Substitutions in an antibody Fv against a winged helix-turn-helix regulator

The target is a winged helix-turn-helix transcriptional regulator from unclassified Theionarchaea, or possibly one domain of it: MTEKEEEECIKILHSKPSWKMLKYLFQNGTARYKDFTLFASTYTLNKRLKEFLKYNLIQHRFVKADTRKEWYELTDKGREIFLLLRKTIAIMEEKEEDEITGKNVISEK

The starting antibody Fv is: VH: EVQLVESGGGLVQPGGSLRLSCAASGFTLSNNYMHWVRQAPGKGLEWVGAIRPIVDEINYADSVKGRFTISADTSKNTAYLQMNSLRAEDTAVYYCARNDANTAWIAIGYWGQGTLVTVSS VL: DIQMTQSPSSLSASVGDRVTITCRASQVILLLFAWYQQKPGKAPKLLIYAAFYLQSGVPSRFSGSGSGTDFTLTISSLQPEDFATYYCQQVRSSPWTFGQGTKVEIK

Computed backbone of the complex, before any changes:
Amino acid sequence: MTEKEEEECIKILHSKPSWKMLKYLFQNGTARYKDFTLFASTYTLNKRLKEFLKYNLIQHRFVKADTRKEWYELTDKGREIFLLLRKTIAIMEEKEEDEITGKNVISEK
Amino acid sequence: EVQLVESGGGLVQPGGSLRLSCAASGFTLSNNYMHWVRQAPGKGLEWVGAIRPIVDEINYADSVKGRFTISADTSKNTAYLQMNSLRAEDTAVYYCARNDANTAWIAIGYWGQGTLVTVSS
Amino acid sequence: DIQMTQSPSSLSASVGDRVTITCRASQVILLLFAWYQQKPGKAPKLLIYAAFYLQSGVPSRFSGSGSGTDFTLTISSLQPEDFATYYCQQVRSSPWTFGQGTKVEIK
Repeated sequence: MTEKEEEECIKILHSKPSWKMLKYLFQNGTARYKDFTLFASTYTLNKRLKEFLKYNLIQHRFVKADTRKEWYELTDKGREIFLLLRKTIAIMEEKEEDEITGKNVISEK
Repeated sequence: EVQLVESGGGLVQPGGSLRLSCAASGFTLSNNYMHWVRQAPGKGLEWVGAIRPIVDEINYADSVKGRFTISADTSKNTAYLQMNSLRAEDTAVYYCARNDANTAWIAIGYWGQGTLVTVSS
Repeated sequence: DIQMTQSPSSLSASVGDRVTITCRASQVILLLFAWYQQKPGKAPKLLIYAAFYLQSGVPSRFSGSGSGTDFTLTISSLQPEDFATYYCQQVRSSPWTFGQGTKVEIK
């Protein structure tokens, strides 16, 4: 792995839009393109989706009966990477995992 | 509130057939991974299979492949397990179950009460 | 298929004991791994997902560790309600196999 490839991965994984997109997928299981538009500009979203697909962090899925019904979801690799990122943040902040995800989990106490 | 209710268990002879139902409420079946897990009396848990209805993706354990069919009717919010060519070793409590969103859909967080299937002469 | 082997098959322990249960996968599964508790006549209950993370509502005396092929469930101070059977499960690839179970009994 070259230094340039390392820097690319670090940039992708630690950007604000990347965290929001991966967290959304983690919490909701699936996302359509429109679900990401609250997180960044069209240019940034398209770039991140391309990068996530390149590194096999997400996959693009379709309904067999209606190909206009499409969504993104995490791959197994994507789930593992998100869980590692979440754990890393928890260690840095000394917080509970549920607080970091912001999921509707009643048990923050 | 998420609920899963299995029905259709009972006594059946070897070589017979039985259809189990799993009525879901509190969530939409179509976007979820639904599992069947069984437990023979006094034994451990055995994963039987799973369906993701939105893409009709179905997987089976080798022990039941070719004999069991998992299906779903999203209009009734119900999953099914059709069991054919039943054998004595299929005797078990059958659970339907769903992955938990709070675990990124990677662990089973919701289980039904189970329904007993007995395969005996 | 990925086979999950639990150890021990059963154990006897007293209230207050530290209990450790292990699970070994036949292939690398990294973090796609869970622990369940089951009491007689009840459906299983999720304890730990992704090898480390405690499910909501599970007491902090439960913890999980490990990655790759070797995983451990620890109960730091056994309570009367913890006498149950514990199962591991890999969720890395279909079929999503369970371990054979570990029964924890009162000594």

Numbering runs sequentially along each chain shown. The target site includes a helix end and loop from Phe26 to Thr30, strand residues Arg61, Trp71 and Glu73, a helix from Asp76 to Ala90, and Ile106 and Lys109 near the C-terminus. All structures and outcomes here are computed predictions, judged at the interface, rather than measurements.

What happens when CDR-H3 takes VH N102P, T103N, A104N and W105K? The design ranks higher than the start and becomes the running best. Where the start has no reliable pose, VH Lys105 now forms a salt bridge with target Asp76, despite nearby Arg79. VH Asn103 rests on target Gly29 and Thr30, while VH Pro102 and Asn104 only graze the surface. The charge pair plausibly helps, but no substitution is tested alone.

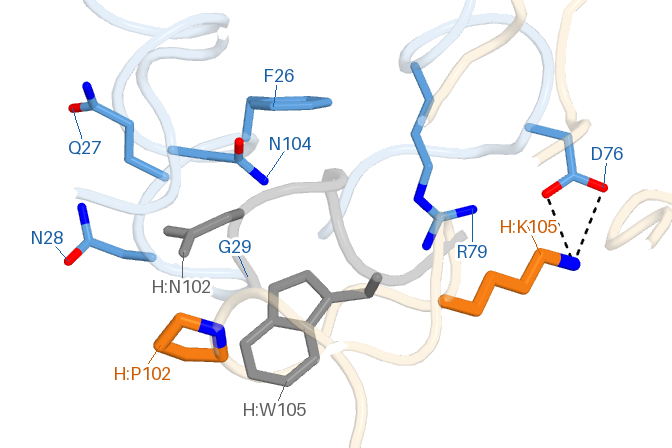
VH W105K and N102P near target Asn28, Asp76 and Arg79, with old side chains gray, new ones orange and target residues blue. The close-ups each come from a single predicted structure, whose polar contacts are dashed; the text goes by what most predictions agree on, which may be fewer bonds.

How do VH D100L, A101P and I106Q in CDR-H3 fare with VL L31Y in CDR-L1? They score below the running best. VH Ile106 had packed against target Phe26 and Arg79, and VL Leu31 against target Leu84, with a backbone hydrogen bond to Glu80. The other two positions had no stable contacts. The pose becomes uncertain, perhaps because nonpolar packing is disturbed.

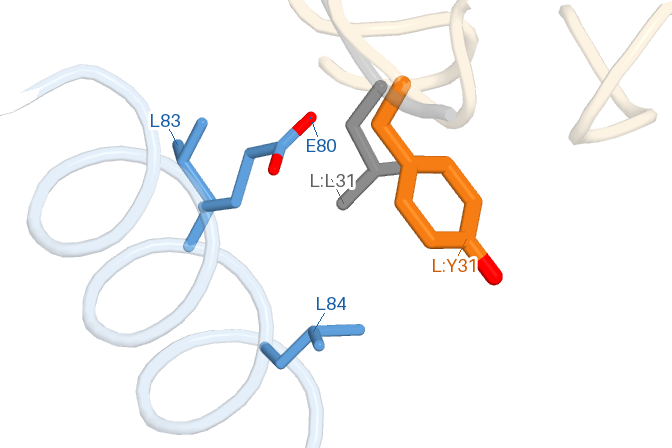
VL L31Y, laid onto the earlier pose, with target Glu80, Leu83 and Leu84.

What about VL L32D in CDR-L1 with the framework substitution VL Y49Q? This step ranks far worse and cannot be placed reliably. VL Leu32 had rested on target Asp76 and Glu80, whereas VL Tyr49 only brushed the target. An aspartate facing two acidic side chains would probably be repelled.

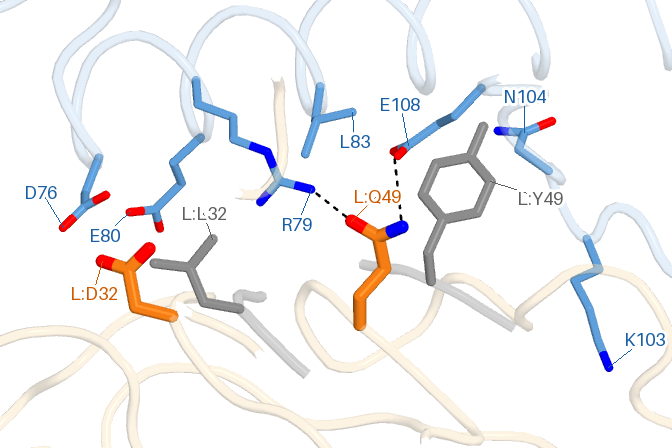
VL Y49Q and L32D with target Asp76, Glu80 and Leu83.

Suppose VL L32F comes with VH D100N: what follows? The ranking is about level, and the running best stays. VH position 100 still lacks a steady partner. In a shifted pose, VL Phe32 keeps target Asp76 but loses Glu80. VL Tyr53 gains packing on target Lys87 while VL Arg92 loses its salt bridge to target Glu80, changes that may cancel.

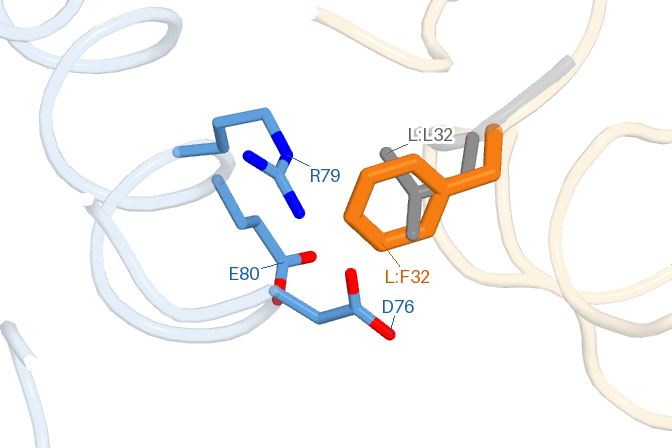
VL L32F with target Asp76, Arg79 and Glu80.

What do VH R52N in CDR-H2 and VH P102Y do? They are predicted to impair binding severely, and no dependable pose emerges. VH Arg52 had formed a salt bridge with target Glu73, close to Arg61, and neutral asparagine cannot replace it. VH Pro102 only skimmed target Gln27 to Gly29, but its rigid ring may have shaped the loop.

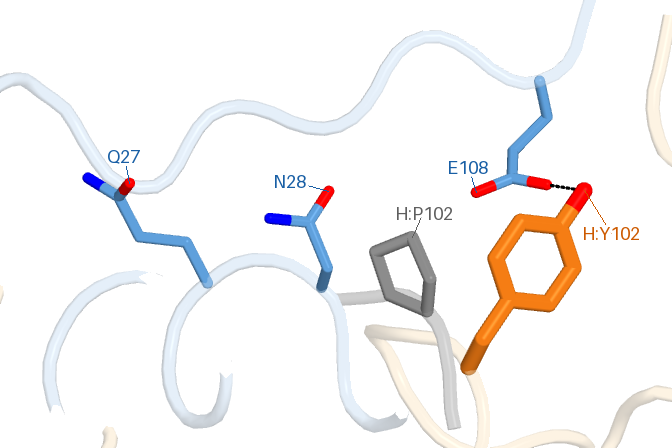
VH P102Y with target Gln27, Asn28 and Glu108.

Where does VH N103K with VL Y49H land? It ranks lower, with its placement in doubt. VH Asn103 had fitted against target Gly29 and Thr30, where a long, charged lysine may be awkward. The lightly touching VL Tyr49 could also matter.

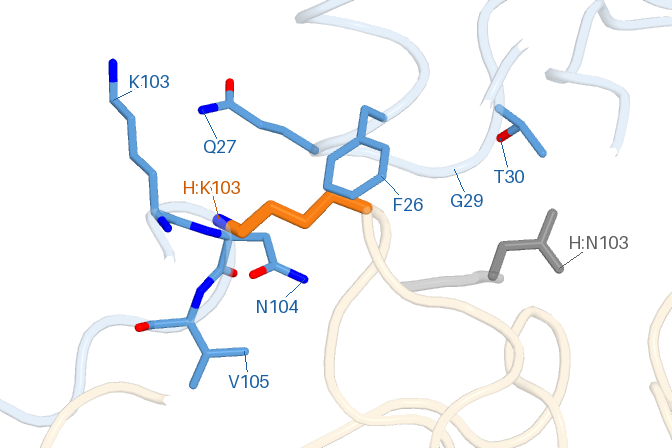
VH N103K, laid onto the earlier pose, with target Gly29 and Thr30.

How does VH A101R do alongside VL I29F, Y49H and Y53R? The set is expected to reduce affinity, and the pose is unresolved. VL Tyr53 in CDR-L2 had packed on target Leu83 and Arg86 and hydrogen-bonded to the backbone of Leu83 and Lys87. An arginine there may be repelled by this basic patch. The other three positions had little or no contact.

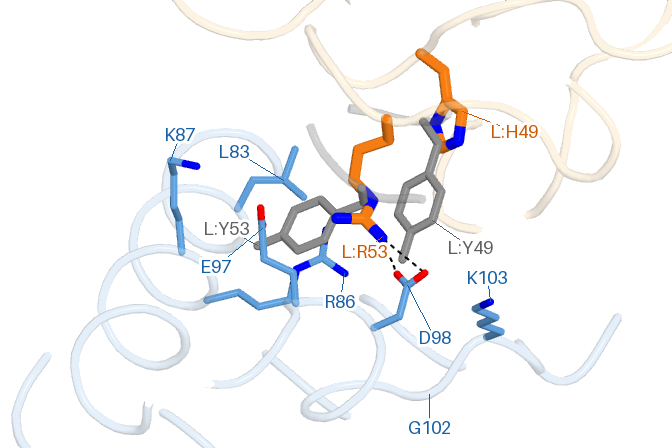
VL Y53R and Y49H with target Leu83, Arg86 and Lys87.

What comes of VH Y110M in CDR-H3 and VL F52Y in CDR-L2? The pair ranks worse and gives no trustworthy pose. VL Phe52 had lain against target Lys87, while VH Tyr110 had no lasting contact. The added hydroxyl may fit poorly, or CDR-H3 may lose support; the contacts do not decide.

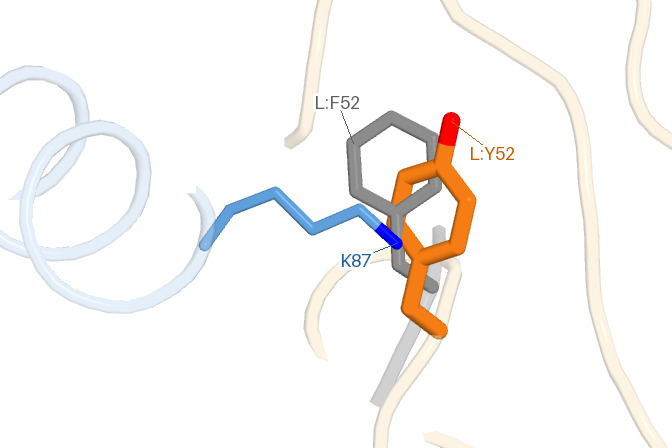
VL F52Y with target Lys87.

What if CDR-H3 takes VH N104Y and K105N? The design scores below the running best, with an uncertain pose. VH Lys105 gives up the charge that paired with target Asp76. VH Asn104 had lightly touched target Phe26 and Arg79, where tyrosine may be too bulky.

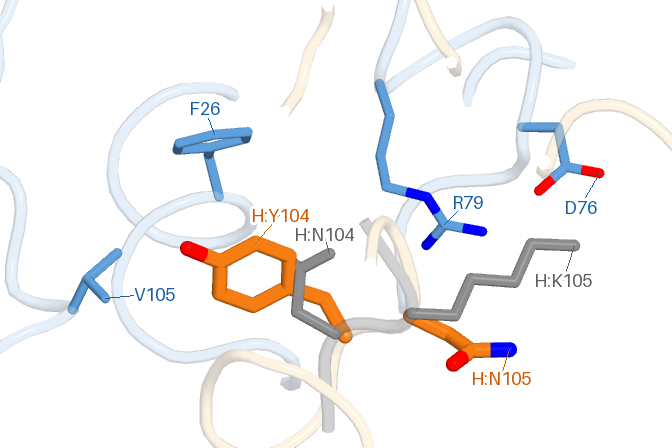
VH N104Y and K105N with target Phe26, Asp76 and Arg79.

Do VH V55I in CDR-H2 and VL Q55R in CDR-L2 move the ranking? It is essentially unchanged, and neither is kept. Isoleucine packs against target Trp71 as valine did, consistent with their similar branched, nonpolar shapes. VL position 55 has no steady contact either way.

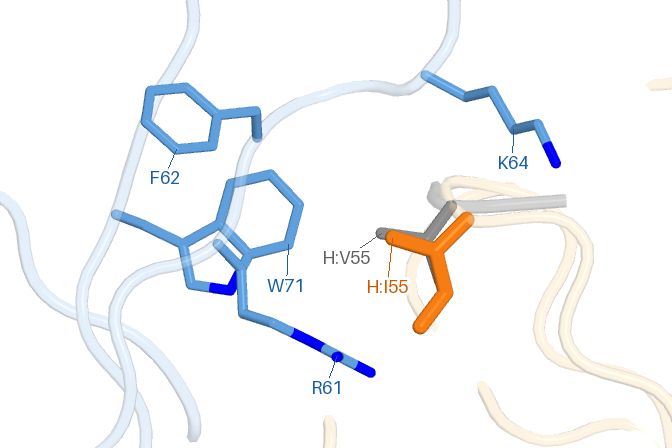
VH V55I with target Arg61 and Trp71.

How do VH N103S and I106E perform with VL F52E and L54F? They are predicted to impair binding, leaving no clear pose. VH Asn103 had met target Gly29 and Thr30, VH Ile106 target Phe26 and Arg79, and VL Phe52 target Lys87; VL Leu54 had no stable partner. Glutamate might seem suited to basic neighbors, but these positions may need nonpolar packing more.

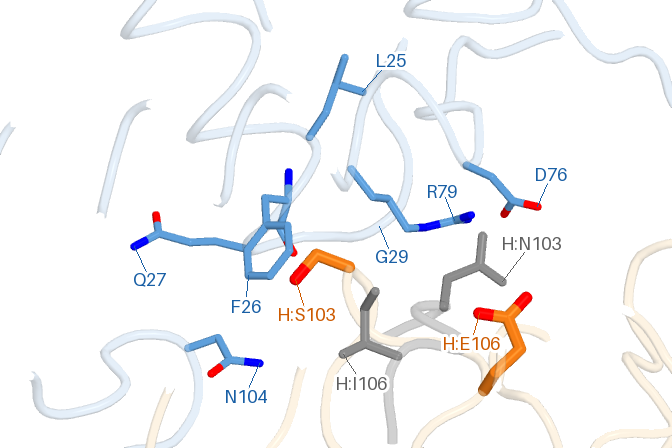
VH N103S and I106E, laid onto the earlier pose, with target Phe26, Gly29 and Arg79.

What is the effect of VL L54W and Q55W? This step ranks lower, and the pose becomes unreliable. Neither original residue held a steady contact, so lost contacts do not explain it. Two adjacent tryptophans may crowd CDR-L2.

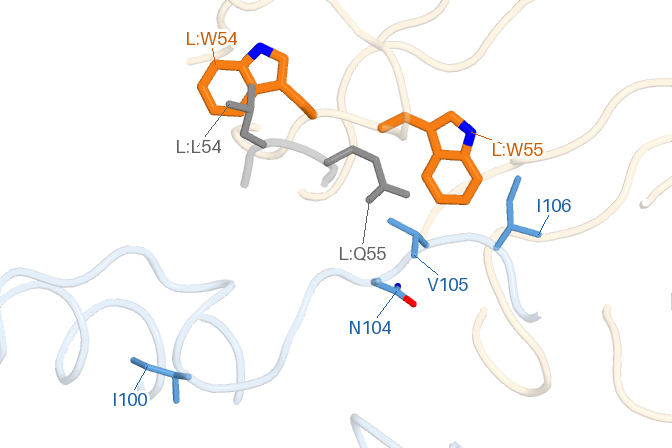
VL Q55W and L54W with target Ile100, Val105 and Ile106.

Where do VH I54L and A101L leave the design? It scores above the running best and replaces it. The pose shifts, with VH Leu54 in CDR-H2 retaining the contact with target Trp71. VH Leu101 reaches target Phe26, where alanine had no steady contact. Covering that aromatic ring is a plausible gain, though the substitutions are not separated.

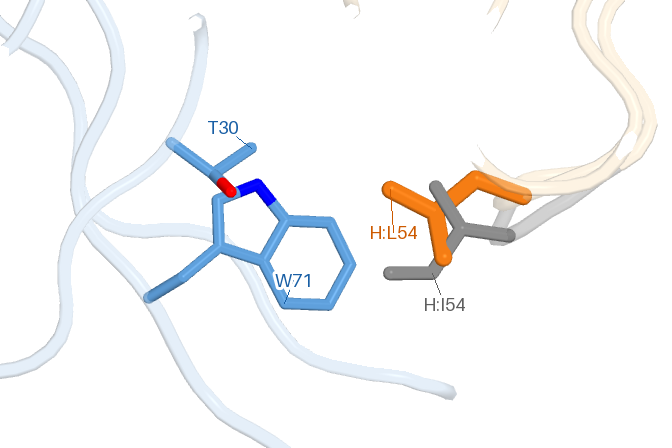
VH I54L with target Thr30 and Trp71.

What follows from VL L32M and Y53L? They are expected to enhance affinity, and both are carried forward. VL position 32 moves from target Asp76 and Glu80 to Arg79 and Glu80. VL Leu53 keeps packing on target Arg86 but gives up tyrosine's hydrogen bonds and its contact with target Leu83. As the pose shifts, VL Phe52 also meets target Arg86, while VL Tyr49 loses a hydrogen bond to it. A better nonpolar fit may outweigh the lost bonds.

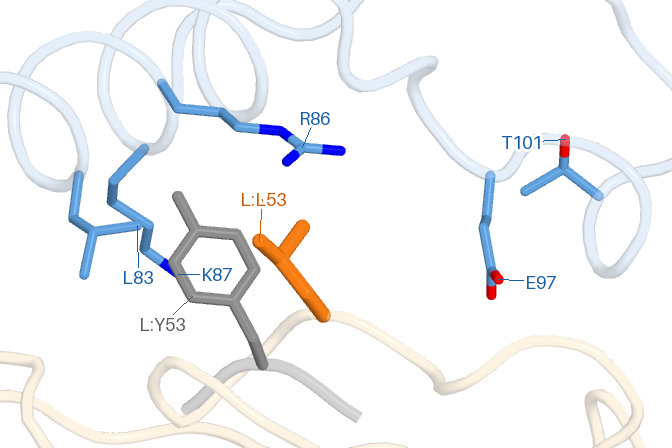
VL Y53L with target Leu83, Arg86 and Lys87.

How does the design respond to VH N104K and I106S? It ranks far lower. By now VH Asn104 hydrogen-bonds to target Arg79 and the backbone of Phe26. Lysine still touches target Phe26 but loses both bonds and brings positive charge beside Arg79. Serine drops the contact VH Ile106 had with target Leu83, and the pose shifts. Either substitution could be costly.

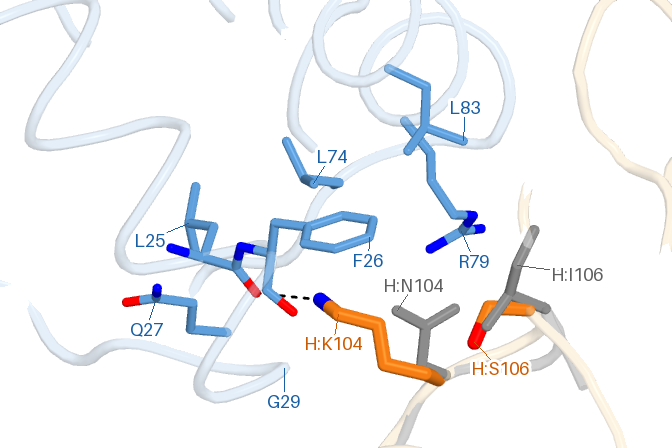
VH N104K and I106S with target Phe26, Arg79 and Leu83.

What about VH L54I with VL R92V in CDR-L3? The design scores about the same, so the running best is retained. VH Ile54 still rests on target Trp71. VL Val92 loses the salt bridge to target Glu80 and merely brushes Asp76, while VL Leu31 gains a backbone hydrogen bond to target Glu80. That salt bridge appears replaceable.

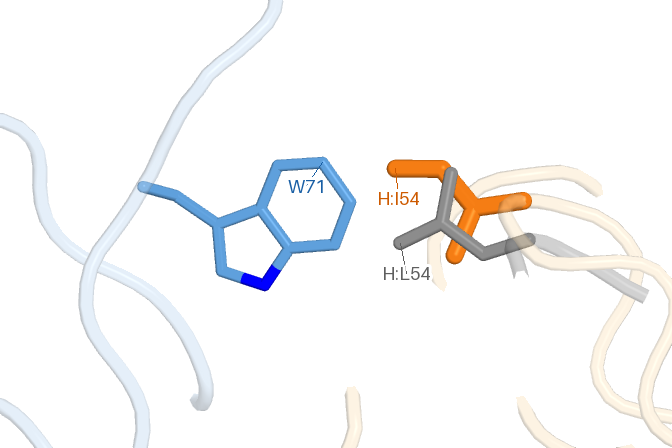
VH L54I with target Trp71.

What do VH N99G in CDR-H3 and VL S94Y in CDR-L3 bring? They are predicted to improve binding and join the running best. Neither position steadily touches the target before or after, so the effect may be indirect, through loop shape. Elsewhere, VH Asn103 regains target Thr30, VH Pro102 loses target Asn28, and VL Met32 replaces VH Ile106 on target Leu83.

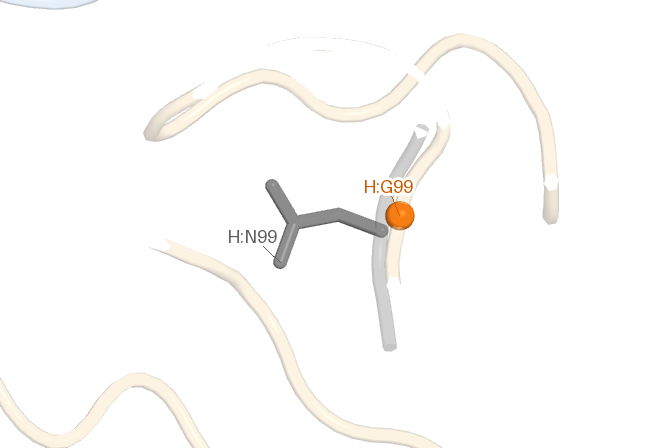
VH N99G, with no target residue close enough to be drawn.

How do VL Y49F and F52L compare with the running best? They rank worse. VL Tyr49 had packed against target Lys109, whereas phenylalanine only grazes target Arg86. VL Leu52 still meets target Lys87, perhaps less fully than a flat ring does.

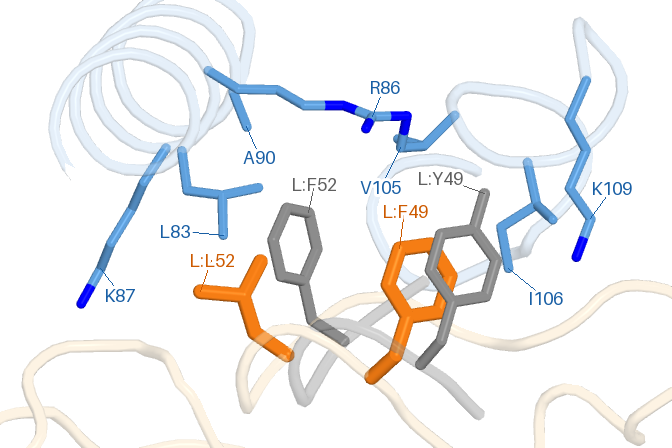
VL F52L and Y49F with target Arg86, Lys87 and Lys109.

The overall best carries VH I54L, N99G, A101L, N102P, T103N, A104N and W105K with VL L32M, Y53L and S94Y. It ranks far above the start and has a confidently predicted interface: VH: EVQLVESGGGLVQPGGSLRLSCAASGFTLSNNYMHWVRQAPGKGLEWVGAIRPLVDEINYADSVKGRFTISADTSKNTAYLQMNSLRAEDTAVYYCARGDLPNNKIAIGYWGQGTLVTVSS VL: DIQMTQSPSSLSASVGDRVTITCRASQVILLMFAWYQQKPGKAPKLLIYAAFLLQSGVPSRFSGSGSGTDFTLTISSLQPEDFATYYCQQVRSYPWTFGQGTKVEIK

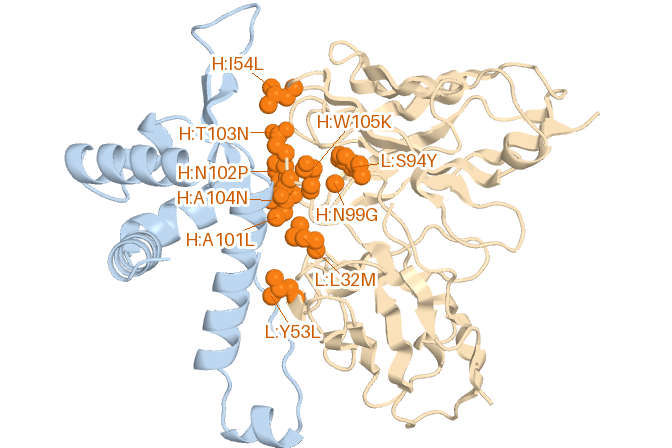
The whole final complex, with the target pale blue, the binder pale orange and side chains that differ from the start as orange spheres.

The predictions favor a mix of nonpolar packing and well-placed polar groups, though individual roles are inferred from grouped substitutions. In VH, that means Leu101 and Ile106 on target Phe26, and branched aliphatic residues at 54 and 55 on target Trp71. Compact VH Asn103 suits target Gly29 and Thr30, while VH Asn104 hydrogen-bonds to target Arg79 and the Phe26 backbone. Positive VH Arg52 and Lys105 pair with target Glu73 and Asp76, respectively.

In VL, the predictions favor nonpolar Leu31, Met32, Phe52 and Leu53 along the target helix from Arg79 to Lys87, with VL Tyr49 against target Lys109. They disfavor designs that put like charges together at VL 32, VL 53 or VH 104, make VH 106 polar, replace VL Tyr49 or Phe52, or remove the charge of VH Arg52 or Lys105.